Target: the DUF5625 domain-containing protein from Pseudomonas.

Target sequence: MKGFPFTLCVLCITPCGGAVKAADAAPLSLKTSGAVAGLSVRIAQGDSYSVRIDYYYPPADLAARKTLWEGAGGVQDNGAPFNVNLRIYDVDDAVVIQDRRISHPTLSSWGDGVLHAELSEVHLPRGRYQITVERRGSAGAIADYRAGVSLVKSW

Starting minibinder: MSKEKEFKKKLDEFEKKAKSKGLSTKEKIKSLEKILSAVEDFIIETGFPDMNLKNADKAPGDSLPGILAEIRKLLKKYKKLLKEEEEQ

In silico complex, binder last:
């Protein structure tokens, strides 16, 4: 009973040490209030997943990292200058399983060239899902940075 | 002295002051925010480490993730107290 996740974790093919992704990131514009990012995902293994915003900057560019860190609100609770609406739709059952507003998302993790803000942690059984993130508000100093929304296995 | 030890020392000094009746809740928050900003500047300036805050509370208390987790925990506590004081 308890050994199964460890066996599957050995099969985790994350040689770079990052979180296991369930889907590629969907682009999210920081330039336009009302911008929408949509993910269509198939969950093969029921588990806890994290929906997050990913902010990109050129690797090793510390000035860009600083601008992005400060403009995204860092790890302090004042967060980014915008809000998001998160919707998770279960395609197989035709039901909305999450519809939430996240105010001023804050950074939750980071690596070289990327900062992440977790919007929600959610258990997703095996199945098909549509995840939608709508961003409302000005992005201020970070409006010209590339961003996306991704779904990763929660760690 | 390593940066982790320097930040841990600053946090310990804060905790000594916080036991004193000389700091208001607002002053405690401001002091912790100053320490947190110094930690953030260090993370920004060094270009790493890669970090995930989700499990930072399980890290050693004198490690950078552990120090961040403790500062954020204390800020949450005092900001909740400040809100309660203002709502009466």
């Amino acid at each position: 009973m308890k050994g199964f996740p460890f066996t599957l974790c050995v099969l985790c093919i994350t040689p770079c040490g990052g979180a296991v992704k369930a889907a590629d990131a969907a682009p999210l514009s920081l330039k336009t209030s009302g911008a929408v990012a949509g993910l269509s995902v198939r969950i093969a293994q029921g588990d806890s997943y994290s929906v997050r915003i990913d902010y990109y900057y050129p690797p090793a560019d510390l000035a860009a990292r600083k601008t992005l860190w400060e403009g995204a609100g860092g790890v302090q609770d004042n967060g980014a200058p915008f809000n998001v609406n998160l919707r998770i739709y279960d395609v197989d059952d035709a039901v909305v399983i999450q519809d939430r507003r996240i105010s001023h998302p804050t950074l939750s993790s980071w690596g070289d060239g990327v900062l992440h803000a977790e919007l929600s942690e959610v258990h997703l059984p095996r199945g098909r899902y549509q995840i939608t993130v709508e961003r409302r508000g000005s992005a201020g100093a970070i409006a010209d940075y590339r961003a996306g929304v991704s779904l990763v296995k929660s760690w | 002295m390593s940066k982790e030890k320097e930040f841990k020392k600053k946090l310990d000094e804060f905790e000594k002051k916080a036991k004193s009746k000389g700091l208001s809740t607002k002053e405690k928050i401001k002091s912790l925010e100053k320490i947190l900003s110094a930690v953030e500047d260090f993370i920004i300036e060094t270009g790493f480490p890669d970090m995930n805050l989700k499990n930072a509370d399980k890290a050693p208390g004198d490690s950078l993730p552990g120090i961040l987790a403790e500062i954020r925990k204390l800020l949450k506590k005092y900001k909740k107290l400040l809100k309660e004081e203002e709502e009466q």

Structures and outcomes here are all computed: each verdict rests on how a predicted interface is rated, with no assay behind it.

## Round 1: F48L

Binder F48, in a loop, only grazes target R65. With leucine there, predicted affinity increases, and the mutant becomes the running best. L48 packs against target R65 and W110, and binder L68 also comes to rest on W110. Leucine probably fits between these side chains more easily than a rigid phenyl ring.

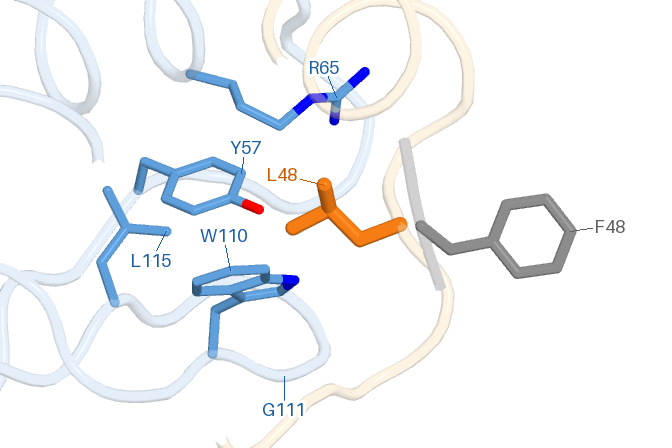
F48L, with the old side chain gray, the new one orange, and target residues including Y57, R65 and W110 blue. Throughout, dashed lines are the polar contacts of just the one model drawn; the text follows the consensus of the predictions, so the two can differ.

## Round 2: K54Y

In helix 3, binder K54 forms salt bridges with target E118 and E121. Predicted affinity decreases sharply with tyrosine. Y54 merely brushes target S50, S108 and E118, and the bridges are gone, suggesting that this acidic patch needs a positive partner.

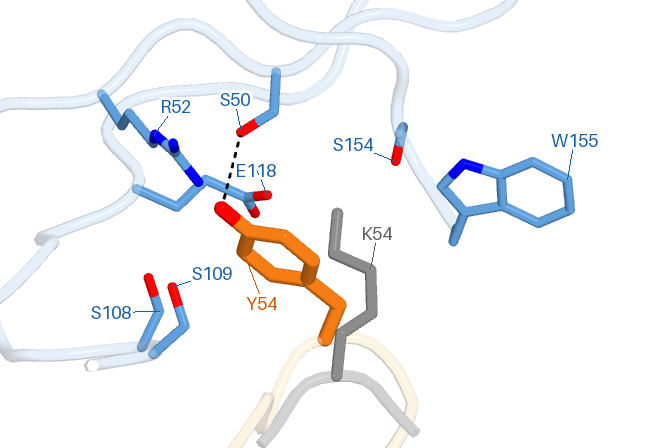
K54Y near target S50, S108 and E118.

## Round 3: G47A

The binder's loop residue G47 makes light contact with target R65. Adding a methyl group decreases predicted affinity. A47 skims target L62 and R65, which does not explain the loss. The loop may need a backbone shape that glycine adopts more readily.

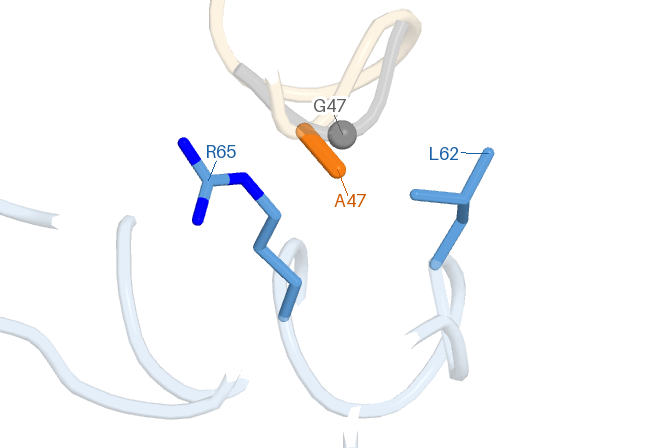
G47A beside target L62 and R65.

## Round 4: L53R

Binder L53, in helix 3, lies against target V75, S108 and W110 and shares a backbone hydrogen bond with S108. Arginine brings a large decrease in predicted affinity. The binder can no longer be placed reliably, perhaps because this largely nonpolar site cannot compensate for burying a charge.

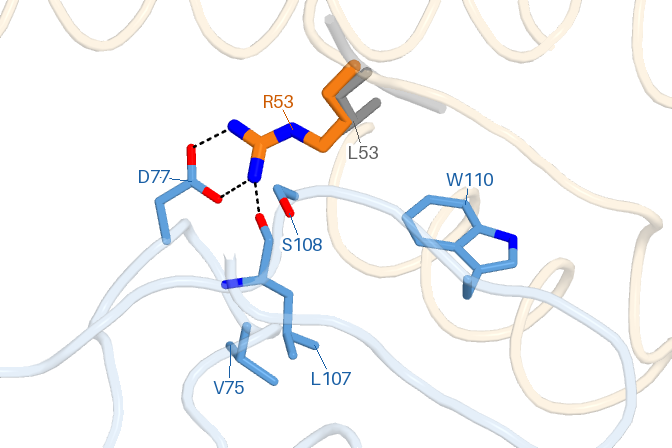
L53R among target V75, S108 and W110.

## Round 5: I44W and M51Y

Binder I44, in helix 2, rests on target K66 and W69, and its backbone hydrogen-bonds to R65. Binder M51, in the loop, packs against target W110 and pairs with its backbone. Together the mutations decrease predicted affinity greatly, leaving the binding mode uncertain. Either aromatic could crowd its site, but their effects cannot be separated.

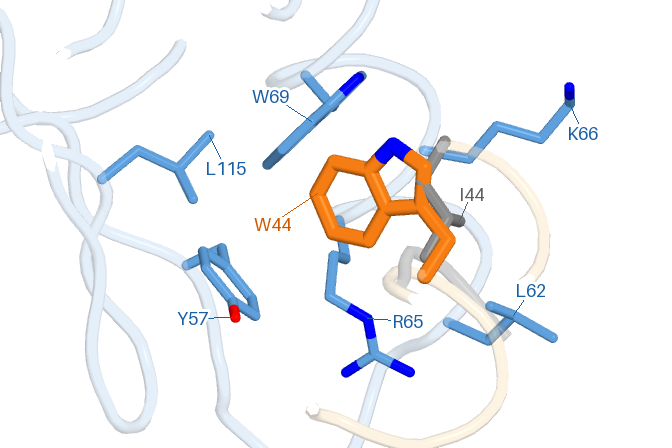
I44W near target R65, K66 and W69, with the variant laid onto the earlier design's pose.

## Round 6: N52L

Binder N52 sits in the loop against target S109. Predicted affinity decreases steeply with leucine, and no dependable pose emerges. Since the two side chains are similar in size, the polar amide or asparagine's backbone preferences may be what matters.

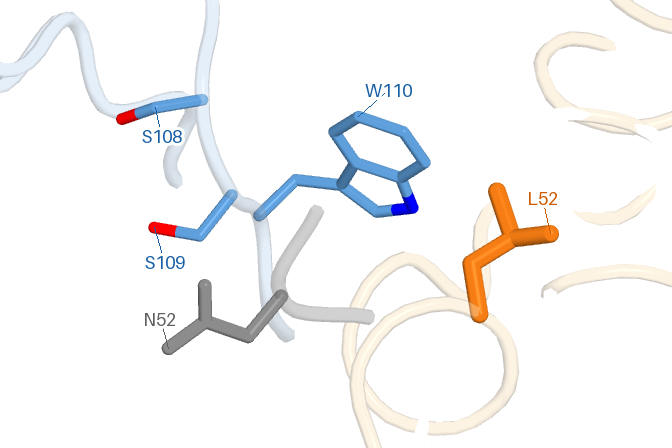
N52L near target S108, S109 and W110, with the variant superposed on the earlier design's pose.

## Round 7: L48I

Binder L48 packs against target R65 and W110. Swapping it for its isomer decreases predicted affinity. I48 keeps only a faint contact with target W110. Shape seems to count here, as branching next to the backbone may keep the side chain from filling the same space.

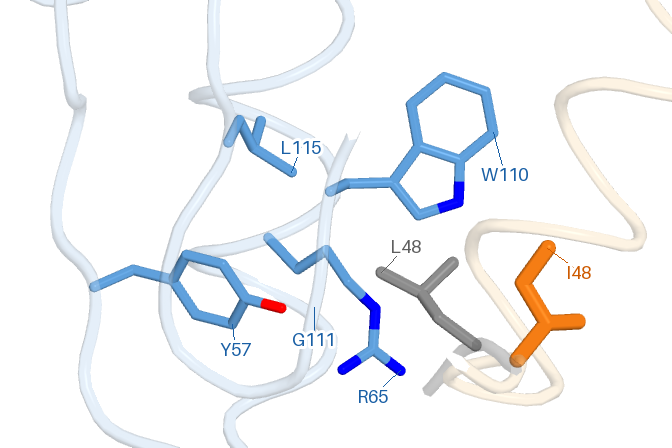
L48I with target Y57, R65 and W110.

## Round 8: S37Y

In the running best, binder S37 of helix 2 just reaches target Q76. Tyrosine causes a large decrease in predicted affinity. Y37 also touches Q76 only lightly, while other contacts disappear: binder E40's hydrogen bond to target Q76, binder L68's packing on target W110, and binder K79's salt bridge with target D77. The bulky ring may shift how the binder sits.

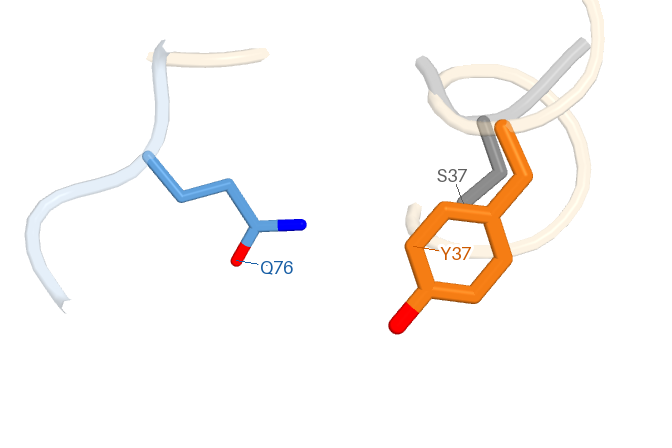
S37Y beside target Q76.

## Round 9: L36E

Binder L36, in helix 2, covers target V75 and Q76. With glutamate, predicted affinity decreases sharply and the complex has no trustworthy arrangement. A carboxylate pressed against valine would likely shed water without gaining a partner.

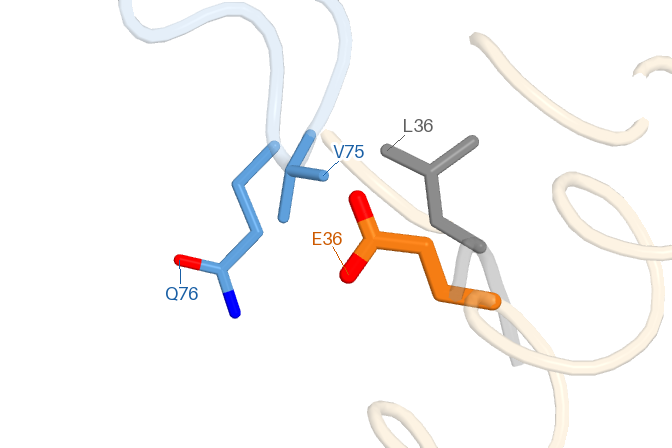
L36E facing target V75 and Q76.

## Round 10: L53Y

Tyrosine replaces binder L53, which contacts target V75, S108 and W110. The result is a large decrease in predicted affinity. Y53 keeps that packing and the backbone bond with target S108, and even adds a hydrogen bond to the backbone of target L107. The contacts do not account for the loss, though the larger ring may strain the fit.

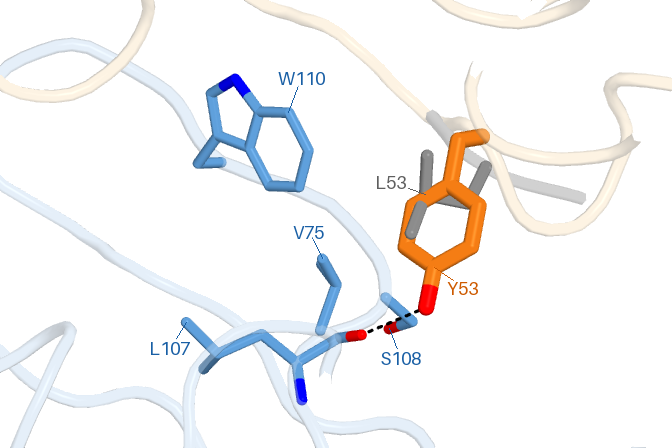
L53Y among target V75, L107, S108 and W110.

## Round 11: L48F and R72H

Binder L48 lies on target R65 and W110, while binder R72, in helix 4, hydrogen-bonds to the backbone of target V75. Predicted affinity decreases greatly for the pair. H72 retains the bond and packs against V75, but F48 has no stable target contact, and binder L68 leaves target W110. Round 1 suggests that restoring phenylalanine explains some of the loss; histidine's share is unknown.

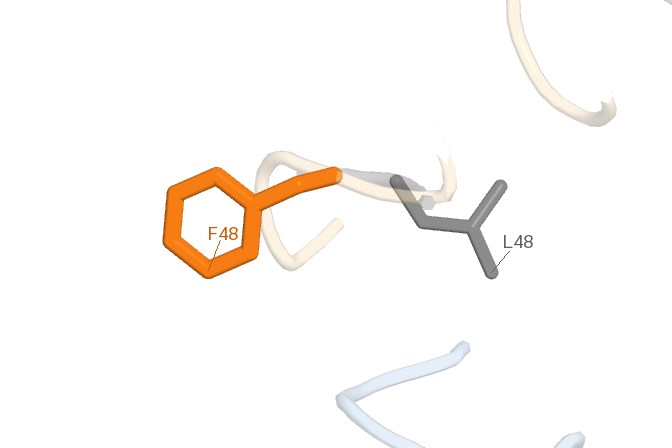
L48F, with the old binder laid onto the new pose and no target residue close enough to draw.

## Round 12: I44R

Arginine takes the place of binder I44, whose side chain leans on target K66 and W69. Predicted affinity decreases steeply, and the binder's placement becomes unreliable. Likely causes are lost nonpolar packing and a new positive charge near target R65 and K66.

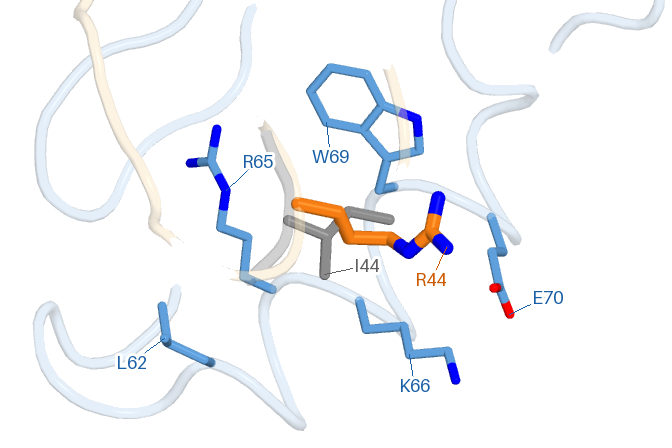
I44R next to target R65, K66 and W69.

## Round 13: L48S and R72Y

These mutations replace binder L48, packed against target R65 and W110, and binder R72, bonded to the backbone of target V75. A large decrease in predicted affinity follows, with no well-defined complex. Serine may be too small and polar for its site, and tyrosine may not reproduce arginine's bond, but neither is tested alone.

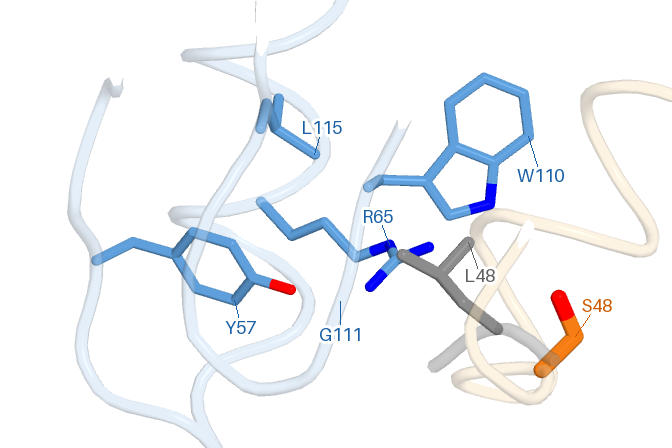
L48S with target Y57, R65 and W110.

## Round 14: L36K

Binder L36, on target V75 and Q76, now becomes lysine. Predicted affinity decreases sharply, and the pose is too uncertain to read contacts from. Both charges fare badly here, which points to a need for nonpolar contact with target V75.

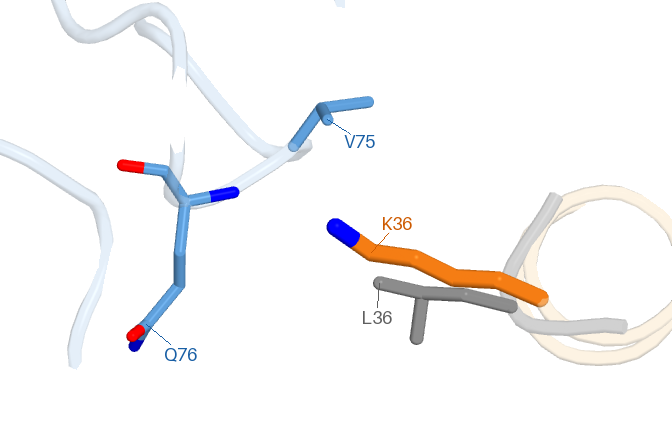
L36K facing target V75 and Q76.

## Round 15: P49K

Binder P49, in the loop, hydrogen-bonds through its backbone to target W110. Lysine increases predicted affinity and joins F48L in the running best. K49 packs along target G111 and D112 and forms a salt bridge with D112. The backbones of binder I43 and L48 gain hydrogen bonds to target R65, and binder D50 pairs with the backbone of target W110. Both the charge match and release from proline's rigid ring could contribute.

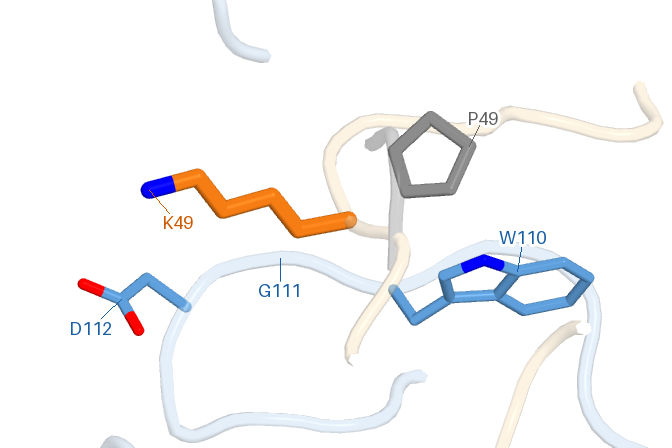
P49K alongside target W110, G111 and D112.

## Round 16: L36F and E40D

In the running best, binder L36 rests on target Q76. Binder E40, also in helix 2, hydrogen-bonds to target W69, Q76 and the V75 backbone, and packs against the same residues. The double mutation greatly decreases predicted affinity, and no credible pose is found. Extra bulk at 36, shorter reach at 40, or both may be responsible.

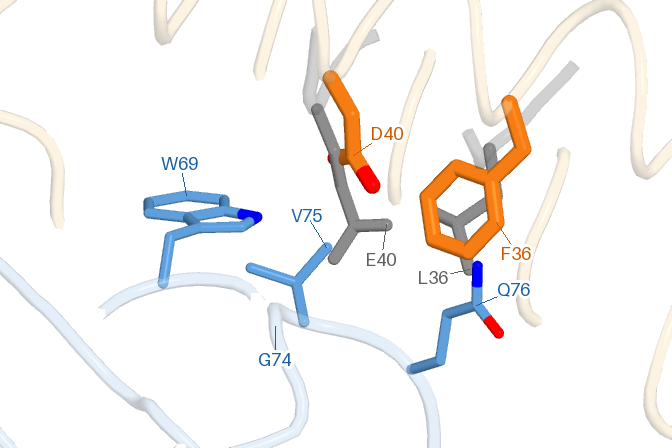
E40D and L36F near target W69, V75 and Q76.

## Round 17: E40D and K49Y

Binder E40 links target W69, V75 and Q76, while binder K49 contacts target G111 and bridges to D112. Changing both produces a large decrease in predicted affinity. D40 still bonds to target W69 and packs against W69 and V75, but loses the bonds to Q76 and the V75 backbone. Y49 lies on target D112 and pairs with the G111 backbone, without a salt bridge.

Elsewhere, binder S37 and D50 lose their hydrogen bonds to the target, while binder L68 gains contact with target V75. Aspartate looks too short for glutamate's network, although the loss cannot be assigned to either mutation alone.

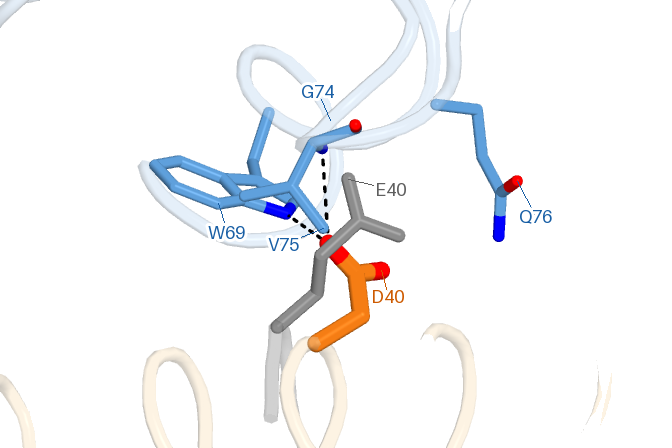
E40D with target W69, G74, V75 and Q76.

## Round 18: I43L and D57E

Binder I43, in helix 2, packs against target W69 and W110, and its backbone bonds to R65. Binder D57, in helix 3, has no persistent target contact. Predicted affinity increases, and both mutations enter the running best.

L43 packs only against target W69, and E57 likewise finds no steady target partner. Binder L48 gains packing on target Y57 and R65, and binder I44 takes over backbone bonding to R65 from positions 43 and 48. Binder D41 is no longer close to the like-charged target E70, and binder S37 loses its bond to target Q76. Repacking around position 43 is plausible, but an indirect effect of E57 cannot be excluded.

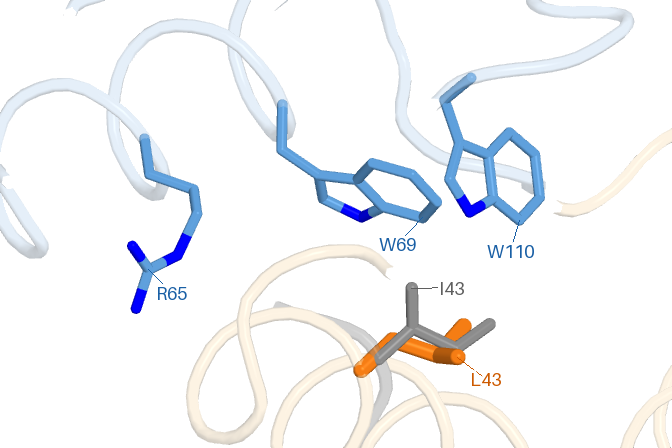
I43L beside target R65, W69 and W110.

## Final design

The overall best carries I43L, F48L, P49K and D57E. Its predicted affinity is far above that of the start, and its interface is modelled with confidence.

Final sequence: MSKEKEFKKKLDEFEKKAKSKGLSTKEKIKSLEKILSAVEDFLIETGLKDMNLKNAEKAPGDSLPGILAEIRKLLKKYKKLLKEEEEQ

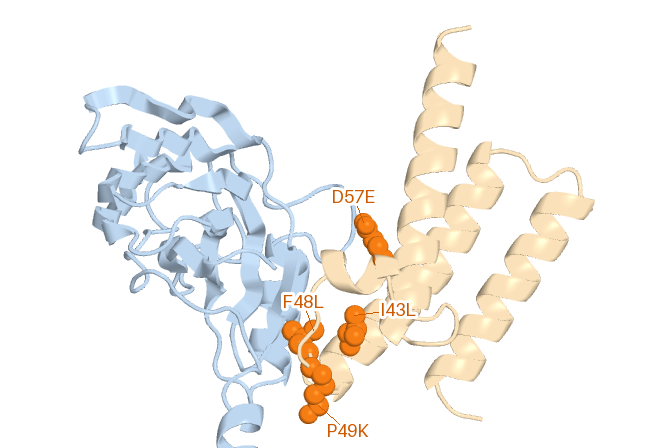
The final complex, with the target pale blue, the binder pale orange and side chains that differ from the start as orange spheres.

## What this target wants

The predictions favor medium-sized aliphatic side chains around target W69, V75 and W110, supplied by binder L36, L43, I44, L48, L53 and L68. Shape matters: at 48, leucine outperforms both isoleucine and phenylalanine.

Around this core they favor a glutamate at binder position 40, reaching target W69, Q76 and the V75 backbone, and a positive charge at binder 54, facing target E118 and E121. Binder M51 and L53 pair with the backbones of target W110 and S108, respectively, and binder R72 bonds to that of target V75. Lysine is preferred to proline at binder 49, although the final model shows only its backbone bond to target W110, without the D112 salt bridge.

On the binder, the predictions argue against either charge at 36, arginine at 44 or 53, tyrosine at 37, 53 or 54, and the loop mutations G47A and N52L. E40D and the changes at 51 and 72 fare poorly too, but they appear only in pairs, so that evidence is weaker.